# Pairing Two Helices with the Surface of MraZ

How does a small protein hold on to a surface where acidic side chains sit among nonpolar ones? Covering a methionine or an alanine is generally favorable, but covering a carboxylate strips it of water and calls for a polar partner. That was the problem posed by a site on the transcriptional regulator MraZ, and the candidate partner was a 70-residue minibinder. All structures and mutational effects here came from computation, and none were measured in the laboratory.

The target sequence: MFLSTFEKQLDSKRRIVVPQEFRAAVSGPFDGIFCFPSIEADCLEAGGKALFDRYQAVIEEMPFGDPTRTALETSILGGMAKLTFDTAGRITLPDHLCDMFGLTDSVAVVGMGERFQIWSREAFQAHRAQQRDLAREGLAALRAQQRAAKFAGGAA

The starting binder: SARELALAIIERKLEKSEKIVAGPDISEHERMFVTHLVFQARLLIKQFGIPEKDREEFEKRMEKVEKKIQ

The predicted pose of the binder on its target:
């Protein structure tokens, strides 16, 4: 199970240390991870065989025959990276994935339960900022709903 | 703000896409790469509710890029 968020440095050879907890949680046909572009966020998806099963469920929610769905299926299947752990527990991120996602000096490695994600610092900051805004807006709406219900009940 | 961060990311992805398609003899790998960048830009535009003014500019730029990789 992949839990917690880690900030990891991307070295000059485009390698990151995968957290030991994540390396221990990976199961699959080799000592490493599968990695591919997310269809839901500006990040990489990573994990073992269970990642395929979960990703397939996400694709099945998109309309069959949608050109975007087809493009993603082609790109992900054709662009799937198998990233082997070295003796220090590092993976080497392919240059094109680093360029595509703006992975430069540091990345966020984010546990998501049965998978994890790799984000640029900039994209992760934007994501977290949006989540804070949505949570704040939701609380304000809930408080307004509770006030309206209290006022309507009082008026009755 | 989340939207300001998203605008910067979108701009960077489009600039990279435009640079690639401005070059001669765009490879199949480069076509796929640009396709991904444009998809990511559209995802961010939708996710962050980018204002119509900025959205229209980005859409024009994305359409121009897509025409060159068809």
């Amino acid at each position: 199970m992949f839990l917690s968020t880690f900030e990891k440095q991307l070295d000059s050879k485009r390698r990151i240390v995968v957290p030991q907890e994540f390396r221990a949680a990976v199961s699959g046909p080799f000592d490493g991870i599968f990695c591919f572009p997310s269809i839901e966020a500006d990040c990489l998806e990573a994990g073992g065989k269970a990642l395929f099963d979960r990703y397939q469920a996400v694709i099945e929610e998109m309309p069959f025959g949608d050109p975007t769905r087809t493009a993603l299926e082609t790109s992900i299947l054709g662009g799937m990276a198998k990233l082997t752990f070295d003796t220090a527990g590092r993976i080497t991120l392919p240059d094109h994935l680093c360029d595509m996602f703006g992975l430069t000096d540091s990345v966020a490695v984010v546990g998501m339960g049965e998978r994890f994600q790799i984000w640029s610092r900039e994209a992760f900051q934007a994501h977290r900022a949006q989540q804070r805004d949505l949570a704040r807006e939701g609380l304000a709406a809930l408080r307004a709903q509770q006030r309206a219900a209290k006022f309507a009940g009082g008026a009755a | 703000s989340a939207r300001e961060l998203a605008l910067a990311i979108i701009e960077r992805k489009l600039e990279k896409s435009e640079k690639i398609v401005a070059g001669p003899d765009i490879s199949e790998h480069e076509r796929m790469f640009v396709t991904h960048l444009v998809f990511q830009a559209r995802l961010l535009i939708k996710q962050f509710g980018i204002p119509e003014k900025d959205r229209e500019e980005f859409e024009k730029r994305m359409e121009k890029v897509e025409k060159k990789i068809q």

Binder helix 1 laid A2, L5 and I9 along the target helix spanning E122 to Q130, while its R12 and K13 formed salt bridges with target E122 and D42. Helix 2 placed F33, H36 and L37 around target M100, then ran past the target loop from I39 to D42. Each mutant was made from the best design so far and compared with it.

## The I39 loop and the E122 helix

The first mutant, I9Q+F39W, underperformed in silico. Binder I9 had rested against target E122 and A123, and F39 against target I39 and L72, but the mutant could not be placed reliably. A polar amide at position 9 or a bulkier ring at 39 may have been responsible.

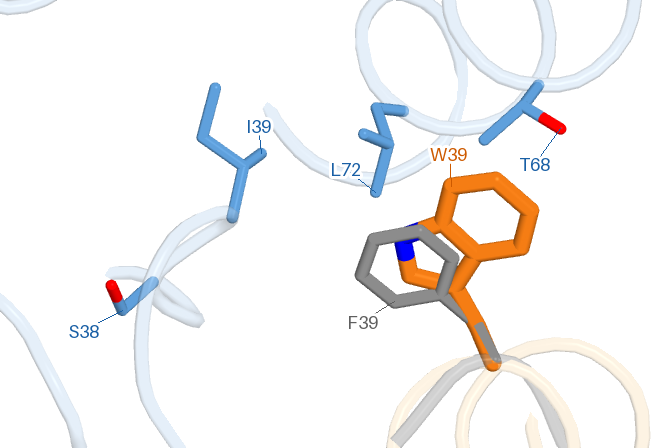
F39W overlaid on the earlier pose near target I39 and L72, with the old side chain in gray, the new one in orange and target residues in blue. Each close-up shows one of several predicted models, with close polar atoms joined by dashes; some don't hold up in repeat predictions, and the text doesn't count them.

A8R+F39Y outperformed the starting design in silico. Binder A8 had only grazed target E122, whereas the longer, positive arginine formed a salt bridge with it. Binder Y39 kept a ring against target I39 and added a hydrogen bond to that residue's backbone. Either new polar contact could have helped, and both mutations were carried forward.

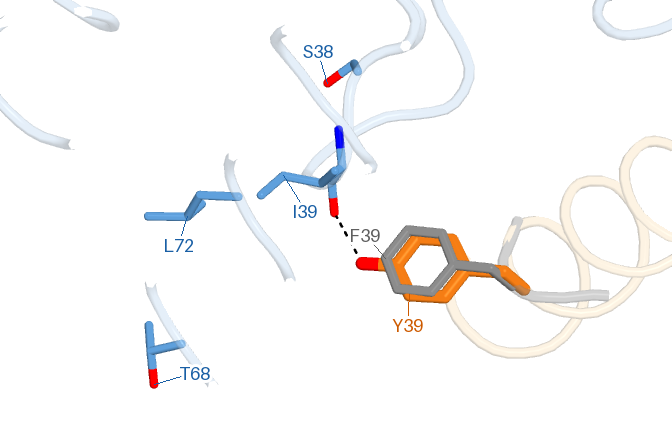
F39Y beside target S38, I39, T68 and L72.

## The patch around M100

F33L+L37K was predicted to be severely damaging. Binder F33 had covered target H96, D99 and M100, with L37 also against M100, and no dependable pose emerged without them. Shrinking the ring while bringing a charge beside the methionine plausibly spoiled a nonpolar patch.

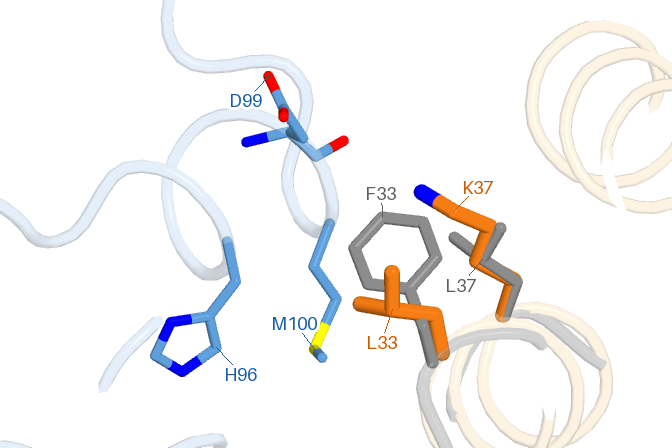
F33L+L37K superimposed on the earlier pose, with target H96, D99 and M100.

At the same positions, F33D+L37I underperformed in silico. Binder D33 scarcely reached target H96 and M100, I37 only brushed M100, and binder K16 lost its hydrogen bond to the target D99 backbone. The patch seemed to need fuller coverage, and an aspartate near D99 may also have been repelled. F33 and L37 stayed.

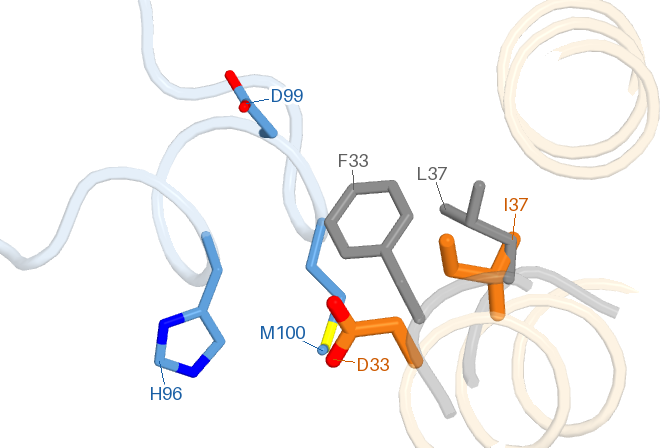
F33D+L37I facing target H96, D99 and M100.

## Along the helix from E122 to D133

The pair A2P+E15K was predicted to be advantageous. Binder A2 had touched target A129 and Q130; proline kept both and reached A126 as well. Proline is often accommodated at the start of a helix, where its missing amide hydrogen costs little. Position 15 had no lasting target contact before or after, although an indirect effect of the charge reversal could not be excluded. Both mutations joined the best design so far.

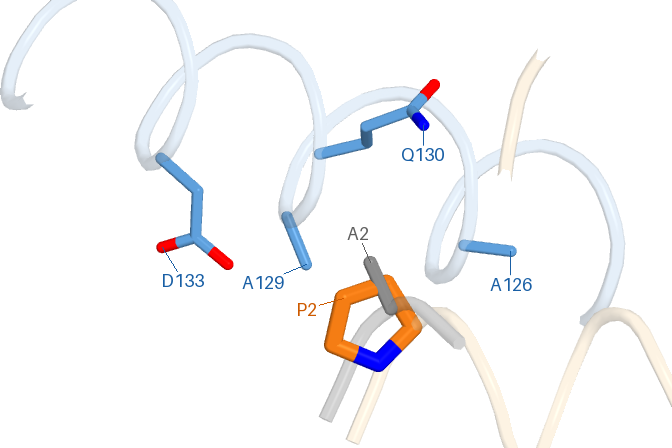
A2P next to target A126, A129, Q130 and D133.

Q47R+F48T underperformed by a wide margin in silico. Binder Q47 had been hydrogen bonded to the target E40 backbone and, through its own backbone, to Q130, while F48 lay against target A126 and Q130. The mutant gave no trustworthy pose, perhaps because a longer, charged residue and a small threonine could no longer link the target's loop and helix.

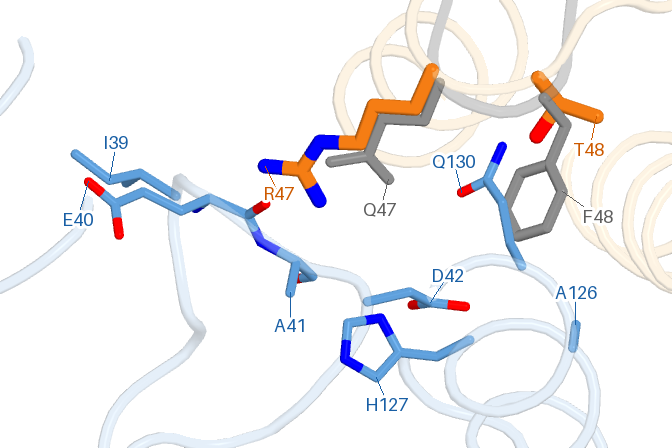
Q47R+F48T laid onto the earlier pose, near target E40, A126 and Q130.

For I9T+K13R, the prediction was strongly damaging, and the binder's placement became uncertain. Binder K13 had paired with target D42 while hydrogen bonding to the M100 backbone. Arginine retained the charge, but its broad, flat tip may not have suited both partners. Threonine also offered less nonpolar surface than I9 had presented to target E122 and A123.

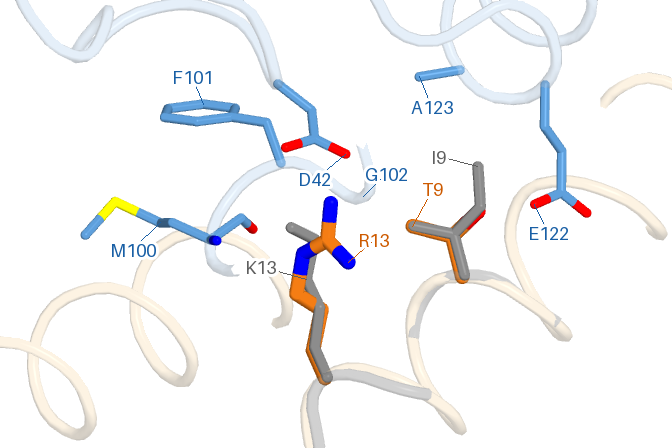
I9T+K13R on the earlier pose, with target D42, M100, E122 and A123.

I9N+K16Y underperformed heavily in silico. With no reliable complex to inspect, the explanation rested on the old contacts. Asparagine put a polar group where binder I9 had packed, and tyrosine replaced the flexible lysine that had reached the target D99 backbone. Either change might have been costly.

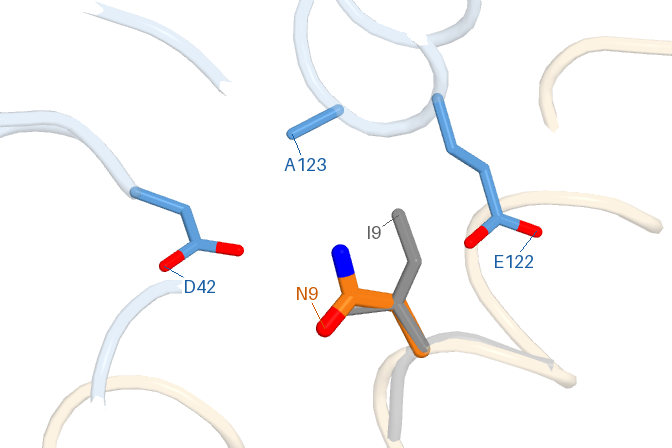
I9N overlaid on the earlier pose beside target D42, E122 and A123.

L5I+I9Y was predicted to be highly damaging. Binder L5 had sat against target Q125 and A126, one helical turn from I9, and the mutant found no convincing position. Branching near the backbone at 5, or a large ring at 9, could have disturbed the close fit of the helices.

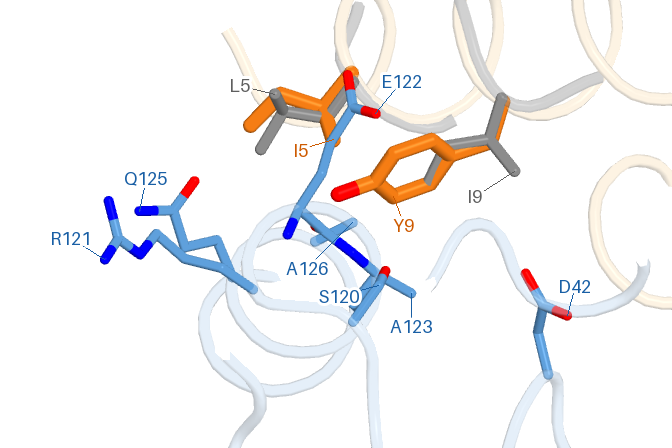
L5I+I9Y placed on the earlier pose, along target E122, A123, Q125 and A126.

The mutant P2Y+Y39F greatly underperformed the best design so far in silico. Binder Y2 kept proline's target neighbors and added D133, while F39 still touched target I39 but lacked the backbone hydrogen bond. This agreed with a useful role for the Y39 hydroxyl, though losing proline could also have mattered. Broader contact at position 2 did not rescue the pair.

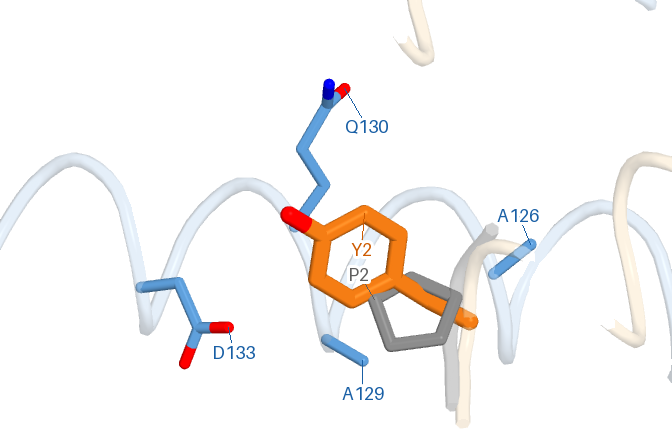
P2Y alongside target A126, A129, Q130 and D133.

## Between D42 and M100

K13F+Q40Y was predicted to be very damaging. Phenylalanine could supply neither the salt bridge from binder K13 to target D42 nor its hydrogen bond to the M100 backbone. Tyrosine added bulk where binder Q40 had met target F101. An unpartnered carboxylate and crowding were both possible causes, but no dependable pose was available to distinguish them.

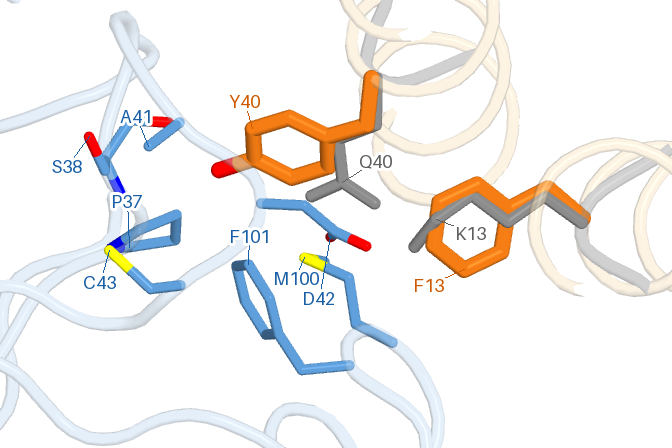
K13F+Q40Y superimposed on the earlier pose, near target D42, M100 and F101.

In silico, H36L+L44F underperformed sharply. Binder H36 had lain against target P37 and M100, and L44 against D42. The mutant could not be positioned with confidence. Position 36 may have preferred a polar side chain, or a rigid ring at 44 may have fitted poorly beside the acidic loop.

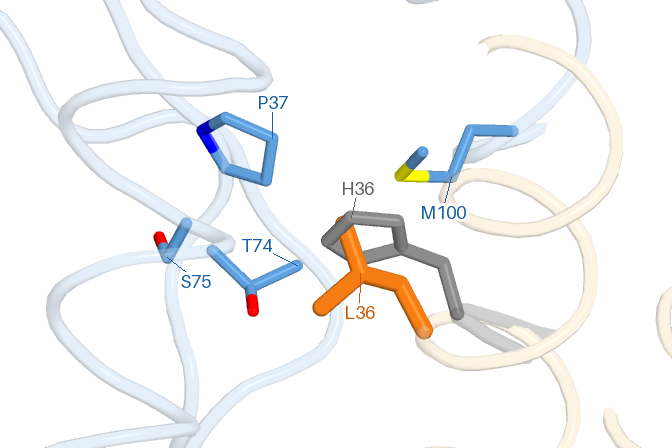
H36L among target P37, T74, S75 and M100.

K16L+L44A was predicted to do substantial damage, and its pose was unresolved. Leucine had no side-chain donor to replace the bond from binder K16 to the target D99 backbone, and alanine was probably too short to reach target D42 as L44 had. The best design so far remained the one carrying A2P+A8R+E15K+F39Y.

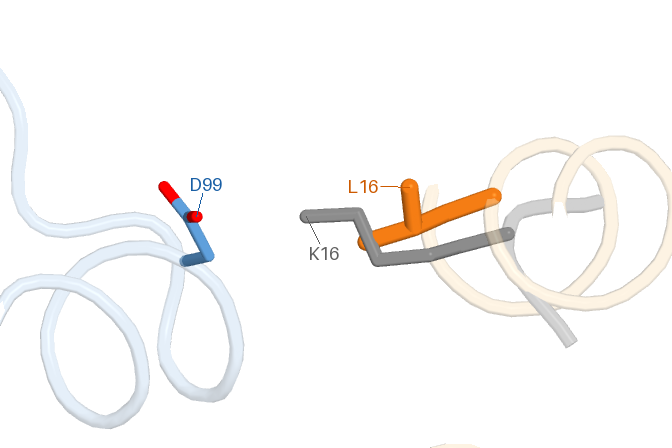
K16L near target D99.

## Around A126 and Q130

H36N+F48Y outperformed that design in silico. Binder Y48 preserved the ring's contacts with target A126 and Q130 and added hydrogen bonds to the backbone of A126 and H127. The smaller N36 kept target M100 but gave up P37, and binder H29 regained its original contact with target H96. The new hydroxyl offered an attractive explanation, although its effect was not separated from that of N36. Both mutations were kept.

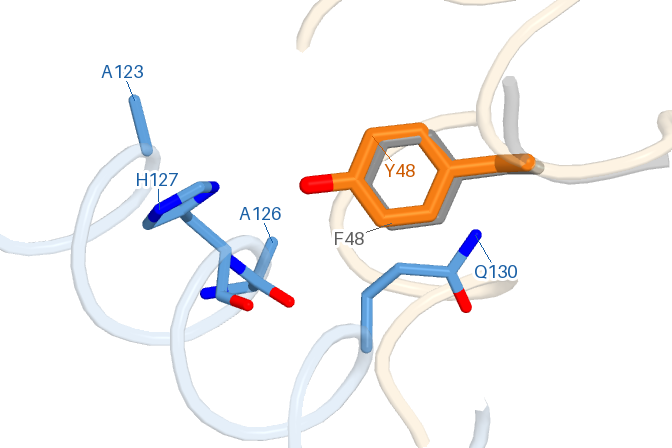
F48Y beside target A123, A126, H127 and Q130.

P2R+L44M was predicted to be seriously damaging. Binder P2 had fitted against target A126, A129 and Q130, and L44 against D42; the mutant yielded no credible arrangement. Longer, more flexible side chains may have been poor substitutes for those compact contacts.

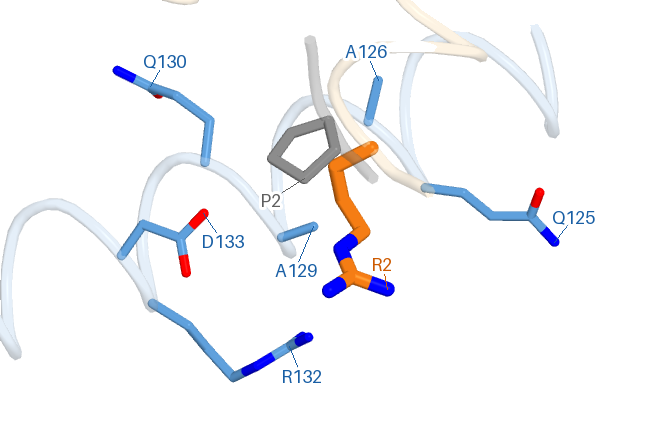
P2R near target A126, A129, Q130 and D133.

P2L+L5M underperformed markedly in silico. Yet binder L2 still touched target A126, A129 and Q130, M5 retained E122, Q125 and A126, and binder N36 even gained a contact with target S75. The contacts did not explain this loss, and neither mutation was kept.

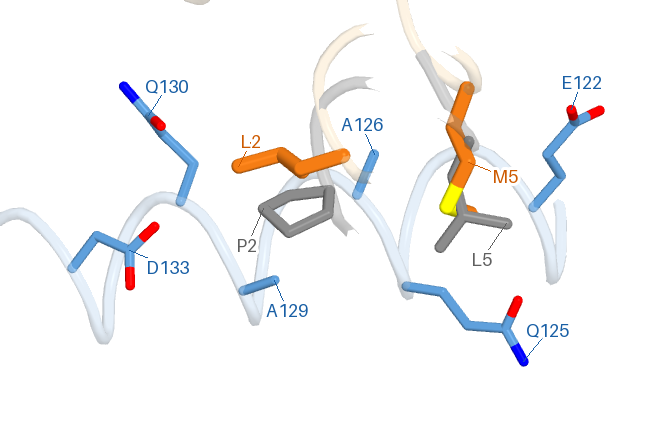
P2L+L5M along target E122, Q125, A126, A129 and Q130.

## The interface as a whole

The best design overall carried A2P+A8R+E15K+H36N+F39Y+F48Y. It far outperformed the start in silico, and its interface was predicted with confidence.

Its sequence: SPRELALRIIERKLKKSEKIVAGPDISEHERMFVTNLVYQARLLIKQYGIPEKDREEFEKRMEKVEKKIQ

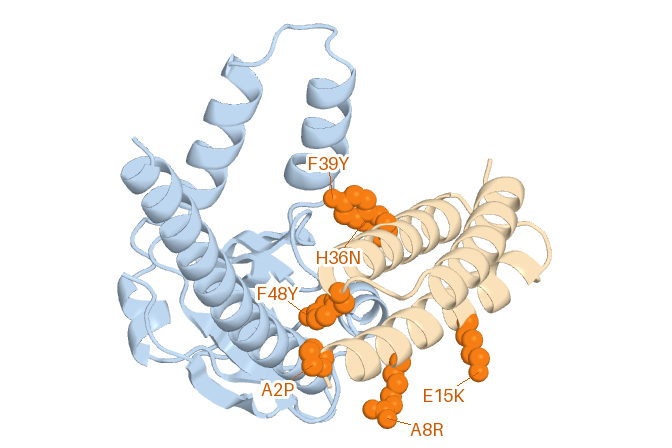
The final complex, with the target in pale blue, the binder in pale orange and side chains that differ from the start as orange spheres.

What, then, did this target want? On binder helix 1, the predictions favored compact nonpolar residues, P2, L5 and I9, against the target helix. They also favored designs that kept R12 and K13 paired with target E122 and D42, and K16 bonded to the D99 backbone. The case for binder R8 and K15 was weaker: the R8 salt bridge was not among the final contacts, and K15 had no steady partner.

On helix 2, the favored design covered target M100 with aromatic F33 and aliphatic L37, flanked by the amides N36 and Q40. Binder L43, L44 and Q47 lined the acidic loop. Tyrosines at 39 and 48 shared a pattern, each preserving a ring contact while adding hydrogen bonding to the target backbone.

The predictions disfavored mutants with polar or aromatic replacements at binder position 9, without the rings at 33 or 48, or with substitutes for P2, K13, K16 or L44. Because mutations came in pairs, these preferences remained inferences for any single position. Taken together, they pointed toward keeping the close nonpolar fit and adding polar groups where the target offered a partner.